The target is a LuxR family regulatory protein from the Terrabacteria group.

Target sequence: MTRTGADIRALPPGADASLDRLSPREREVAALVTLGLSDREISDRLVISRRTAESHVAHILAKLGFTSRVQVAAHMTRCLEGLPKR

Starting nanobody, numbered sequentially along its chain: QVQLVESGGGLAKPGGSLRLSCVATGTIGSIDLAGWYRQAPGKDRELVAEIYSDGSIDYADSVKGRFTISRDDAKNAVYLQMSDLKSEDTAVYYCNIIVENRNSPGRRFNQYWGQGTRVTVSS

This is the structural model for those sequences.
Amino acid sequence: MTRTGADIRALPPGADASLDRLSPREREVAALVTLGLSDREISDRLVISRRTAESHVAHILAKLGFTSRVQVAAHMTRCLEGLPKR
Amino acid sequence: QVQLVESGGGLAKPGGSLRLSCVATGTIGSIDLAGWYRQAPGKDRELVAEIYSDGSIDYADSVKGRFTISRDDAKNAVYLQMSDLKSEDTAVYYCNIIVENRNSPGRRFNQYWGQGTRVTVSS
Repeated sequence: MTRTGADIRALPPGADASLDRLSPREREVAALVTLGLSDREISDRLVISRRTAESHVAHILAKLGFTSRVQVAAHMTRCLEGLPKR
Repeated sequence: QVQLVESGGGLAKPGGSLRLSCVATGTIGSIDLAGWYRQAPGKDRELVAEIYSDGSIDYADSVKGRFTISRDDAKNAVYLQMSDLKSEDTAVYYCNIIVENRNSPGRRFNQYWGQGTRVTVSS
């Protein structure tokens, strides 16, 4: 829905196949994880329950094959920094 | 050990309809997220639609208004009603579920995939 300057909307189509497996809401949550927000901070930012924020993070971990938020942040940072020329 | 059994694929003409079904069997926790993905020849698997345990739904832009996802938790089933089919919808469709494993410390989730069901839309 809402895009920010740091969101993943700038990635070209097919730039990283793993992002095609995430829903728009999951990509938004992944971006907030990359910014270092806690589940509580994510829940406050998106106006959702903490339990729902936790579920989004868990779904992202499962879909990307990761076990930690640090792995998500590192992966997302690489996707954003790896954009072709711009 | 969860097994996903997909059905409902096949051949359709443009403008036609198909209904995909996916039933999860075996020892399963509660389905937290269920969805359908598709993979066209030469392309990566992409999200088509998914439905959360709270009933919220996400669709890929290319299928909005034409496809409807639903779930039946009593049957551990997920459905995709496809209408107004187009040649671009030709792909292998995969069911995906994410299950919360309540036996684990903390909130742990397991992901399962079906074997795929082929949908071909040709004029």

All structures and binding outcomes here come from computed models of the complex, not from measurements.

## Step 1: Leu33 and Glu100

Q: The binder's Leu33 (CDR1) rests against target His59, and its Glu100 (CDR3) forms a salt bridge with target Arg51. Is predicted binding preserved, improved, or reduced following p.Leu33Tyr + p.Glu100Gln?

A: Greatly reduced, so the starting design remains the baseline. The variant cannot be placed reliably on the target. Neutral glutamine cannot keep the salt bridge, and tyrosine may crowd His59; either could be responsible.

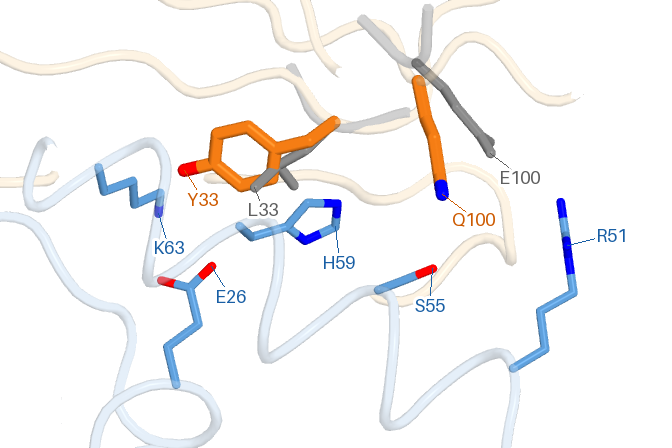
Binder p.Leu33Tyr + p.Glu100Gln is overlaid on the earlier pose, with old side chains gray, new ones orange, and target residues, including Arg51 and His59, blue. The close-ups each come from a single predicted structure, whose polar contacts are dashed; the description keeps to bonds found in a majority of the models.

## Step 2: Asp32 and Ala34

Q: In the binder's CDR1, Asp32 hydrogen-bonds to target His59, while Ala34 makes no consistent contact. Could p.Asp32Gly + p.Ala34Met boost affinity?

A: No, predicted binding drops sharply, and no convincing binding arrangement emerges. Glycine removes a polar side chain and may loosen the loop, while methionine could disturb the nanobody's own packing.

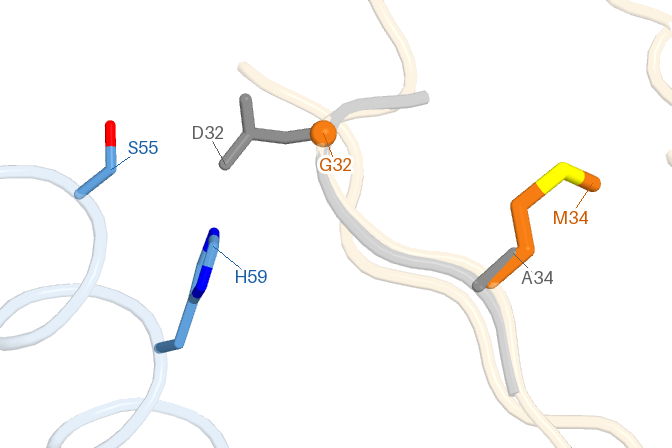
Binder p.Asp32Gly + p.Ala34Met is overlaid on the earlier pose, with target Ser55 and His59.

## Step 3: Leu33 and Phe109

Q: Binder Leu33 touches target His59, and Phe109 in CDR3 lies against target Ala58. Does p.Leu33Tyr + p.Phe109Lys compromise binding?

A: Yes, binding is predicted to weaken, and the binder's placement becomes uncertain. Charged lysine is probably a poor partner for alanine's methyl group, but its effect cannot be separated from that of the tyrosine.

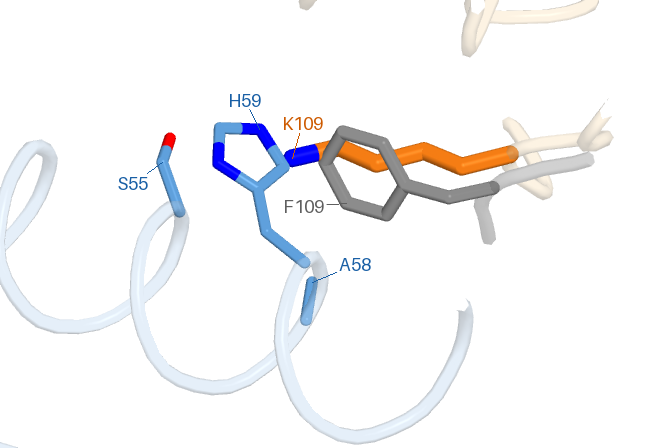
Binder p.Phe109Lys is overlaid on the earlier pose, with target Ser55, Ala58 and His59.

## Step 4: Asp32

Q: Binder Asp32 hydrogen-bonds to His59 on a target helix. Is binding preserved, improved, or reduced following p.Asp32Ser?

A: Improved in the prediction, and this variant becomes the baseline. Ser32 keeps the hydrogen bond and also nestles against His59. A small, neutral hydroxyl side chain seems to fit here better than a carboxylate, perhaps because it sheds water more easily.

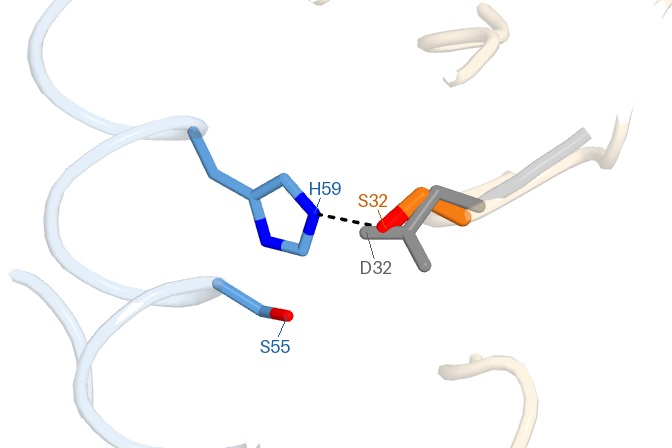
Binder p.Asp32Ser is shown with target Ser55 and His59.

## Step 5: Ser53 and Pro105

Q: Neither Ser53 in the binder's CDR2 nor Pro105 in its CDR3 touches the target consistently. Could p.Ser53Asp + p.Pro105Ala boost affinity?

A: Yes, predicted binding improves, and both mutations join Ser32 in the baseline. Neither new residue makes a lasting target contact, so the contacts do not explain the gain. Either might act through loop shape.

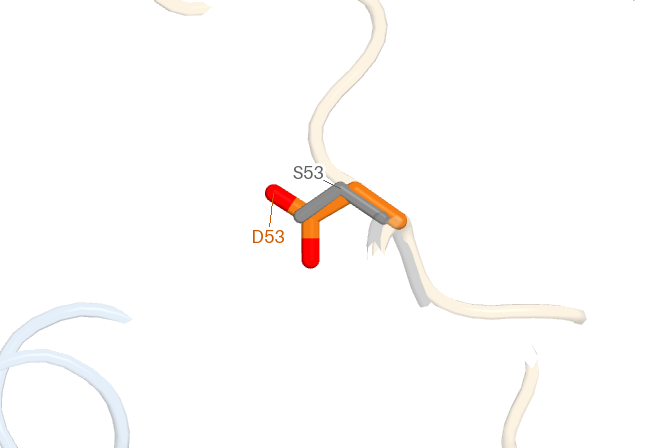
Binder p.Ser53Asp is shown, with no target residue near enough to draw.

## Step 6: Arg107

Q: Arg107 in the binder's CDR3 forms a salt bridge with target Glu54 and hydrogen-bonds to target Ser55. It also lies against target Arg51, despite their like charges, and hydrogen-bonds to its backbone. Does p.Arg107Trp compromise binding?

A: Yes, predicted binding is severely compromised, and the baseline stays. No dependable model of the complex results. Tryptophan offers bulk, but probably cannot replace arginine's positive charge and multiple hydrogen-bond donors.

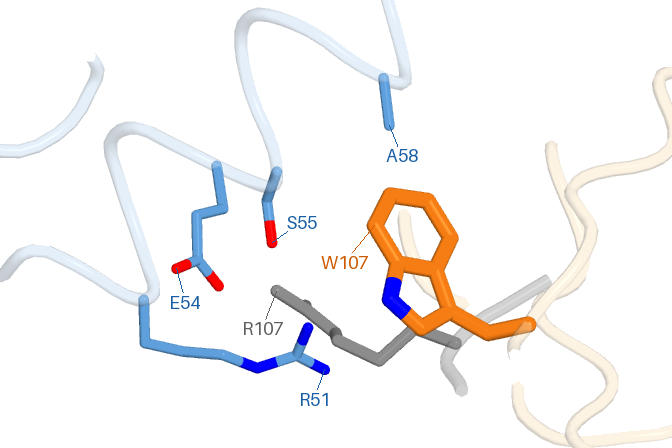
Binder p.Arg107Trp is shown with target Arg51, Glu54, Ser55 and Ala58.

## Step 7: Arg107

Q: Binder Arg107 ties CDR3 to target Arg51, Glu54 and Ser55. Is binding preserved, improved, or reduced following p.Arg107Tyr?

A: Greatly reduced in the model, again without a reliable placement. Tyrosine's hydroxyl can hydrogen-bond, but that apparently does not make up for losing the salt bridge and the bonds around it.

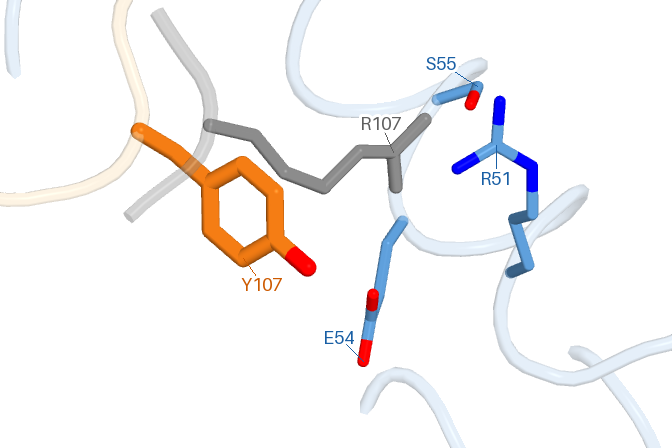
Binder p.Arg107Tyr appears with target Arg51, Glu54 and Ser55.

## Step 8: Arg107 and Gln111

Q: In the binder's CDR3, Arg107 engages target Arg51, Glu54 and Ser55, while Gln111 touches target Ala62 and hydrogen-bonds to its backbone. Could p.Arg107Ser + p.Gln111Glu boost affinity?

A: No, binding is expected to be much weaker. Ser107 has no stable partner, and Glu111 trades Ala62 for a salt bridge with target Arg21. The backbone hydrogen bond between binder Leu47 and target Asp20 also disappears. The new charge pair seems too little to offset these losses.

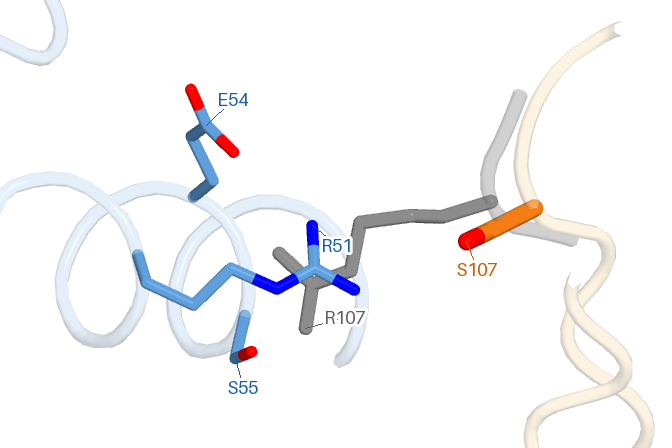
Binder p.Arg107Ser is shown with target Arg51, Glu54 and Ser55.

## Step 9: Arg107

Q: The baseline still holds target Arg51, Glu54 and Ser55 through its Arg107. Does p.Arg107Pro compromise binding?

A: Yes, predicted binding falls steeply. Pro107 makes no persistent contact and may also constrain the loop. The losses with tryptophan, tyrosine and proline, each tested alone, suggest that this patch favors a long, positive hydrogen-bond donor.

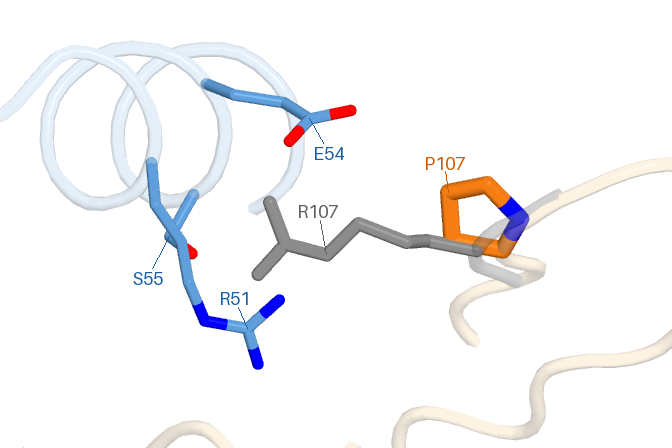
Binder p.Arg107Pro appears with target Arg51, Glu54 and Ser55.

## Step 10: Tyr52 and Glu100

Q: Binder Tyr52 (CDR2) hydrogen-bonds to target Glu26 and leans on target His56 and His59, while binder Glu100 pairs with target Arg51. Is binding preserved, improved, or reduced following p.Tyr52Gln + p.Glu100Tyr?

A: Reduced, by prediction. Gln52 only grazes target Ser55, His56 and His59, and Tyr100 finds no regular partner. Binder Asp54 gains a hydrogen bond to target Thr52, but those from binder Asp58 to target Ser23 and from binder Arg107 to the Arg51 backbone vanish. Looser packing and the missing salt bridge may both contribute.

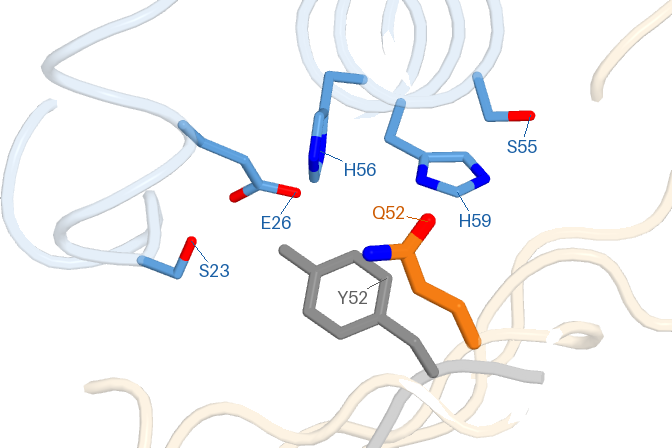
Binder p.Tyr52Gln is shown with target residues including Glu26, Ser55, His56 and His59.

## Step 11: Ser32 and Glu50

Q: Binder Ser32 touches and hydrogen-bonds to target His59. Glu50 in CDR2 hydrogen-bonds to target Ser23 and forms a salt bridge with target Lys63, close to the target's like-charged Glu26. Could p.Ser32Leu + p.Glu50Asp boost affinity?

A: No, computed binding is far poorer, with no well-defined complex. Aspartate keeps the charge but may fall short of its partners, while leucine adds bulk and removes the hydroxyl.

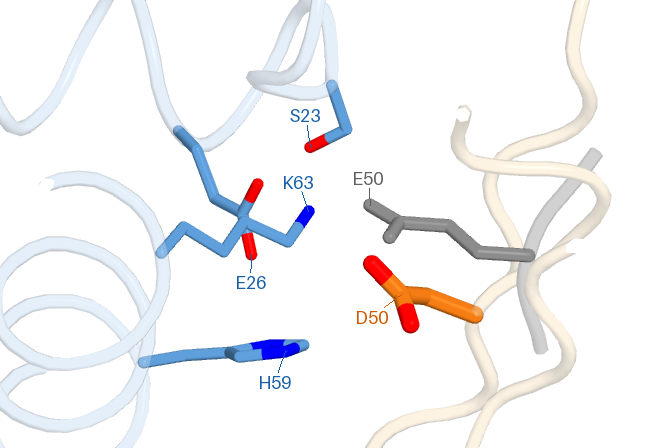
Binder p.Glu50Asp is shown with target Ser23, Glu26, His59 and Lys63.

## Step 12: Leu33 and Ile98

Q: The binder's Leu33 (CDR1) and Ile98 (CDR3) both sit against target His59. Does p.Leu33Met + p.Ile98Tyr compromise binding?

A: Yes, heavily, according to the model. Both new residues still touch His59, and Tyr98 also reaches target Ala62. However, binder Leu47, Glu50 and Gln111 lose their hydrogen bonds to target Asp20, Ser23 and Ala62, respectively. Extra bulk here may push the surrounding interface out of alignment.

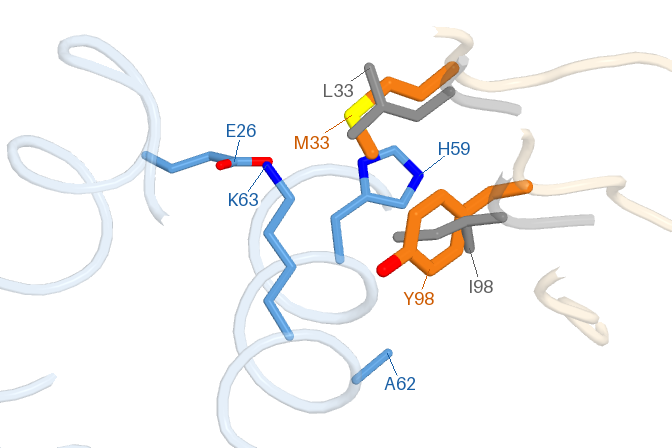
Binder p.Leu33Met + p.Ile98Tyr appears with target Glu26, His59, Ala62 and Lys63.

## Step 13: Leu33 and Phe109

Q: Binder Leu33 contacts target His59, and in this baseline binder Phe109 covers both target Ala58 and His59. Is binding preserved, improved, or reduced following p.Leu33Asp + p.Phe109Leu?

A: Predicted binding is greatly reduced, and the binder's position is unresolved. Aspartate puts a charge where a nonpolar side chain packed, and leucine offers less surface than phenylalanine. Either could undermine the fit around His59.

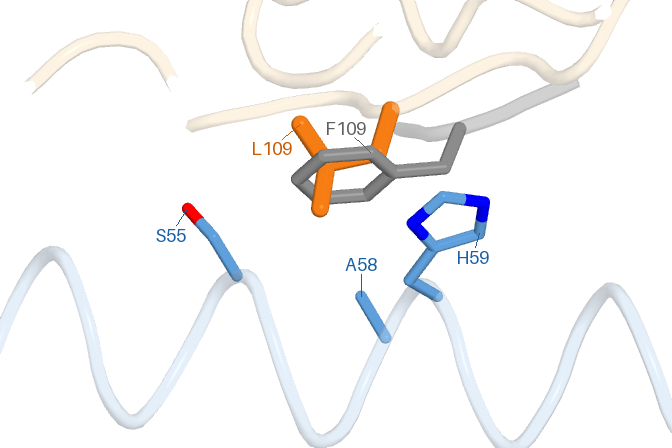
Binder p.Phe109Leu is shown with target Ser55, Ala58 and His59.

## Step 14: Gly29 and Tyr52

Q: Binder Gly29 (CDR1) has no regular target contact, whereas binder Tyr52 hydrogen-bonds to target Glu26 and touches target His56 and His59. Could p.Gly29Ser + p.Tyr52Leu boost affinity?

A: Yes, binding is predicted to strengthen, and both mutations enter the baseline. Ser29 makes no lasting contact, and Leu52 keeps only the packing against His59. Binder Glu50 now also presses against target Ser23, while binder Asp58 loses its hydrogen bond to Ser23 and gains contact with target Pro24. Leucine may let CDR2 settle more snugly, though an indirect contribution from Ser29 cannot be excluded.

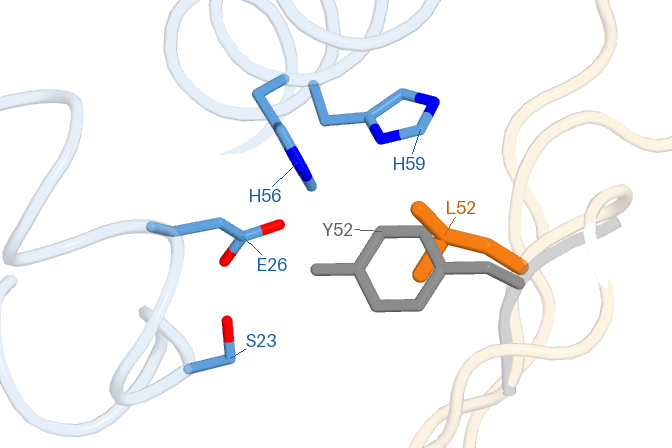
Binder p.Tyr52Leu is shown with target Ser23, Glu26, His56 and His59.

## Step 15: Glu100

Q: Glu100 in the binder's CDR3 still forms its salt bridge with target Arg51. Does p.Glu100Gly compromise binding?

A: Yes, the predicted loss is large, and no trustworthy placement remains. This single mutation suggests that the charge pair matters, although glycine may also make the loop too flexible.

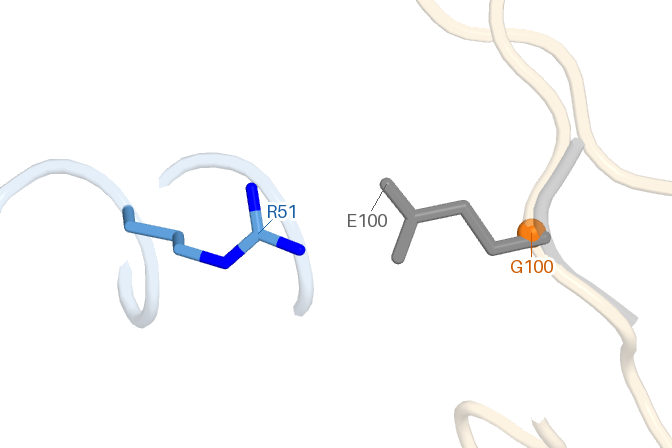
Binder p.Glu100Gly is overlaid on the earlier pose, with target Arg51.

## Step 16: Ser32 and Leu52

Q: Binder Ser32 hydrogen-bonds to target His59, and binder Leu52 rests against the same histidine. Is binding preserved, improved, or reduced following p.Ser32Gly + p.Leu52Tyr?

A: Sharply reduced in the prediction, with no clear binding geometry. Earlier baselines accommodate Tyr52, so suspicion falls on losing the serine side chain, but the pair does not isolate that effect.

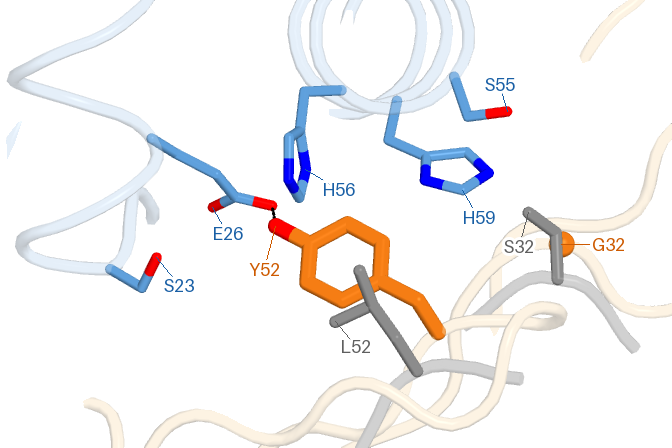
Binder p.Ser32Gly + p.Leu52Tyr appears with target residues including Glu26, His56 and His59.

## Step 17: Glu50

Q: Binder Glu50 engages target Ser23 and Lys63 but sits near the target's negative Glu26. Could p.Glu50Arg boost affinity?

A: No, binding is expected to weaken greatly, and the complex is poorly defined. Arginine could in principle pair with Glu26, but its size and repulsion from Lys63 probably outweigh that.

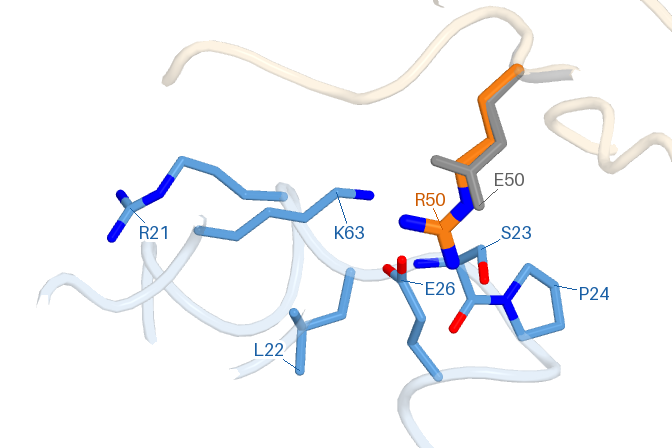
Binder p.Glu50Arg is overlaid on the earlier pose, with target residues including Ser23, Glu26 and Lys63.

## Step 18: Leu52 and Asp58

Q: In the binder's CDR2, Leu52 touches target His59, and Asp58 lies against target Ser23 and Pro24. Does p.Leu52Val + p.Asp58Val compromise binding?

A: Yes, modelled binding is far weaker, so the baseline stands. The variant finds no reliable position on the target. Val52 may be too short to reach His59, and Val58 may suit its partly polar surroundings poorly.

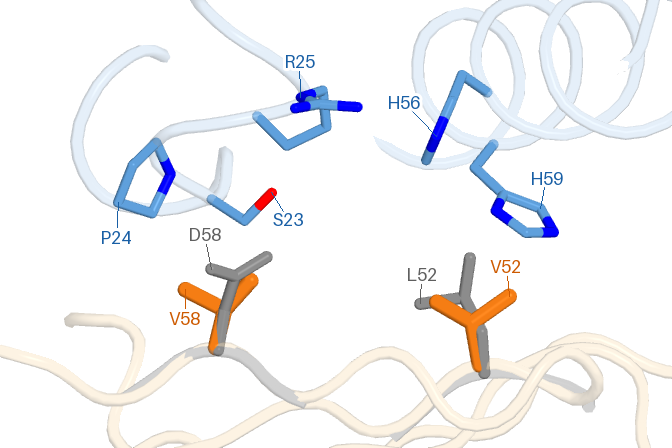
Binder p.Leu52Val + p.Asp58Val is overlaid on the earlier pose, with target residues including Ser23, Pro24 and His59.

## The resulting design

The best design carries p.Gly29Ser + p.Asp32Ser + p.Tyr52Leu + p.Ser53Asp + p.Pro105Ala. It is predicted to bind far better than the start, with moderate confidence in the modelled interface.

Its sequence: QVQLVESGGGLAKPGGSLRLSCVATGTISSISLAGWYRQAPGKDRELVAEILDDGSIDYADSVKGRFTISRDDAKNAVYLQMSDLKSEDTAVYYCNIIVENRNSAGRRFNQYWGQGTRVTVSS

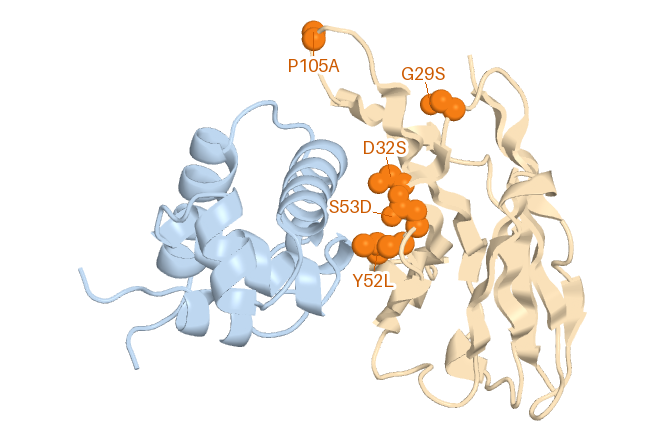
The whole complex shows the target in pale blue and the binder in pale orange, with side chains that differ from the start as orange spheres.

## What this target wants

The predictions favor a close fit around target His59: a small polar serine at binder position 32, with nonpolar Leu33, Leu52, Ile98 and Phe109. Only the serine's benefit is isolated; the other preferences rest on paired mutations.

They also favor three charged binder anchors: Glu50 for target Lys63 and Ser23, Glu100 for target Arg51, and Arg107 for target Glu54, Ser55 and the Arg51 backbone. Binder Gln111 adds a hydrogen bond to the backbone of target Ala62. Framework residues Tyr37, Asp44 and Leu47 meet target Arg21, Ala17 and Asp20, respectively, although no step tests them.

The models argue against replacing the anchors, even where a like charge lies nearby. More tentatively, they disfavor glycine or leucine at binder position 32, and added bulk or charge in the nonpolar group around target His59. The predicted gains come from steps that keep the anchors while trimming side chains beside that histidine or changing loop residues outside the contact surface.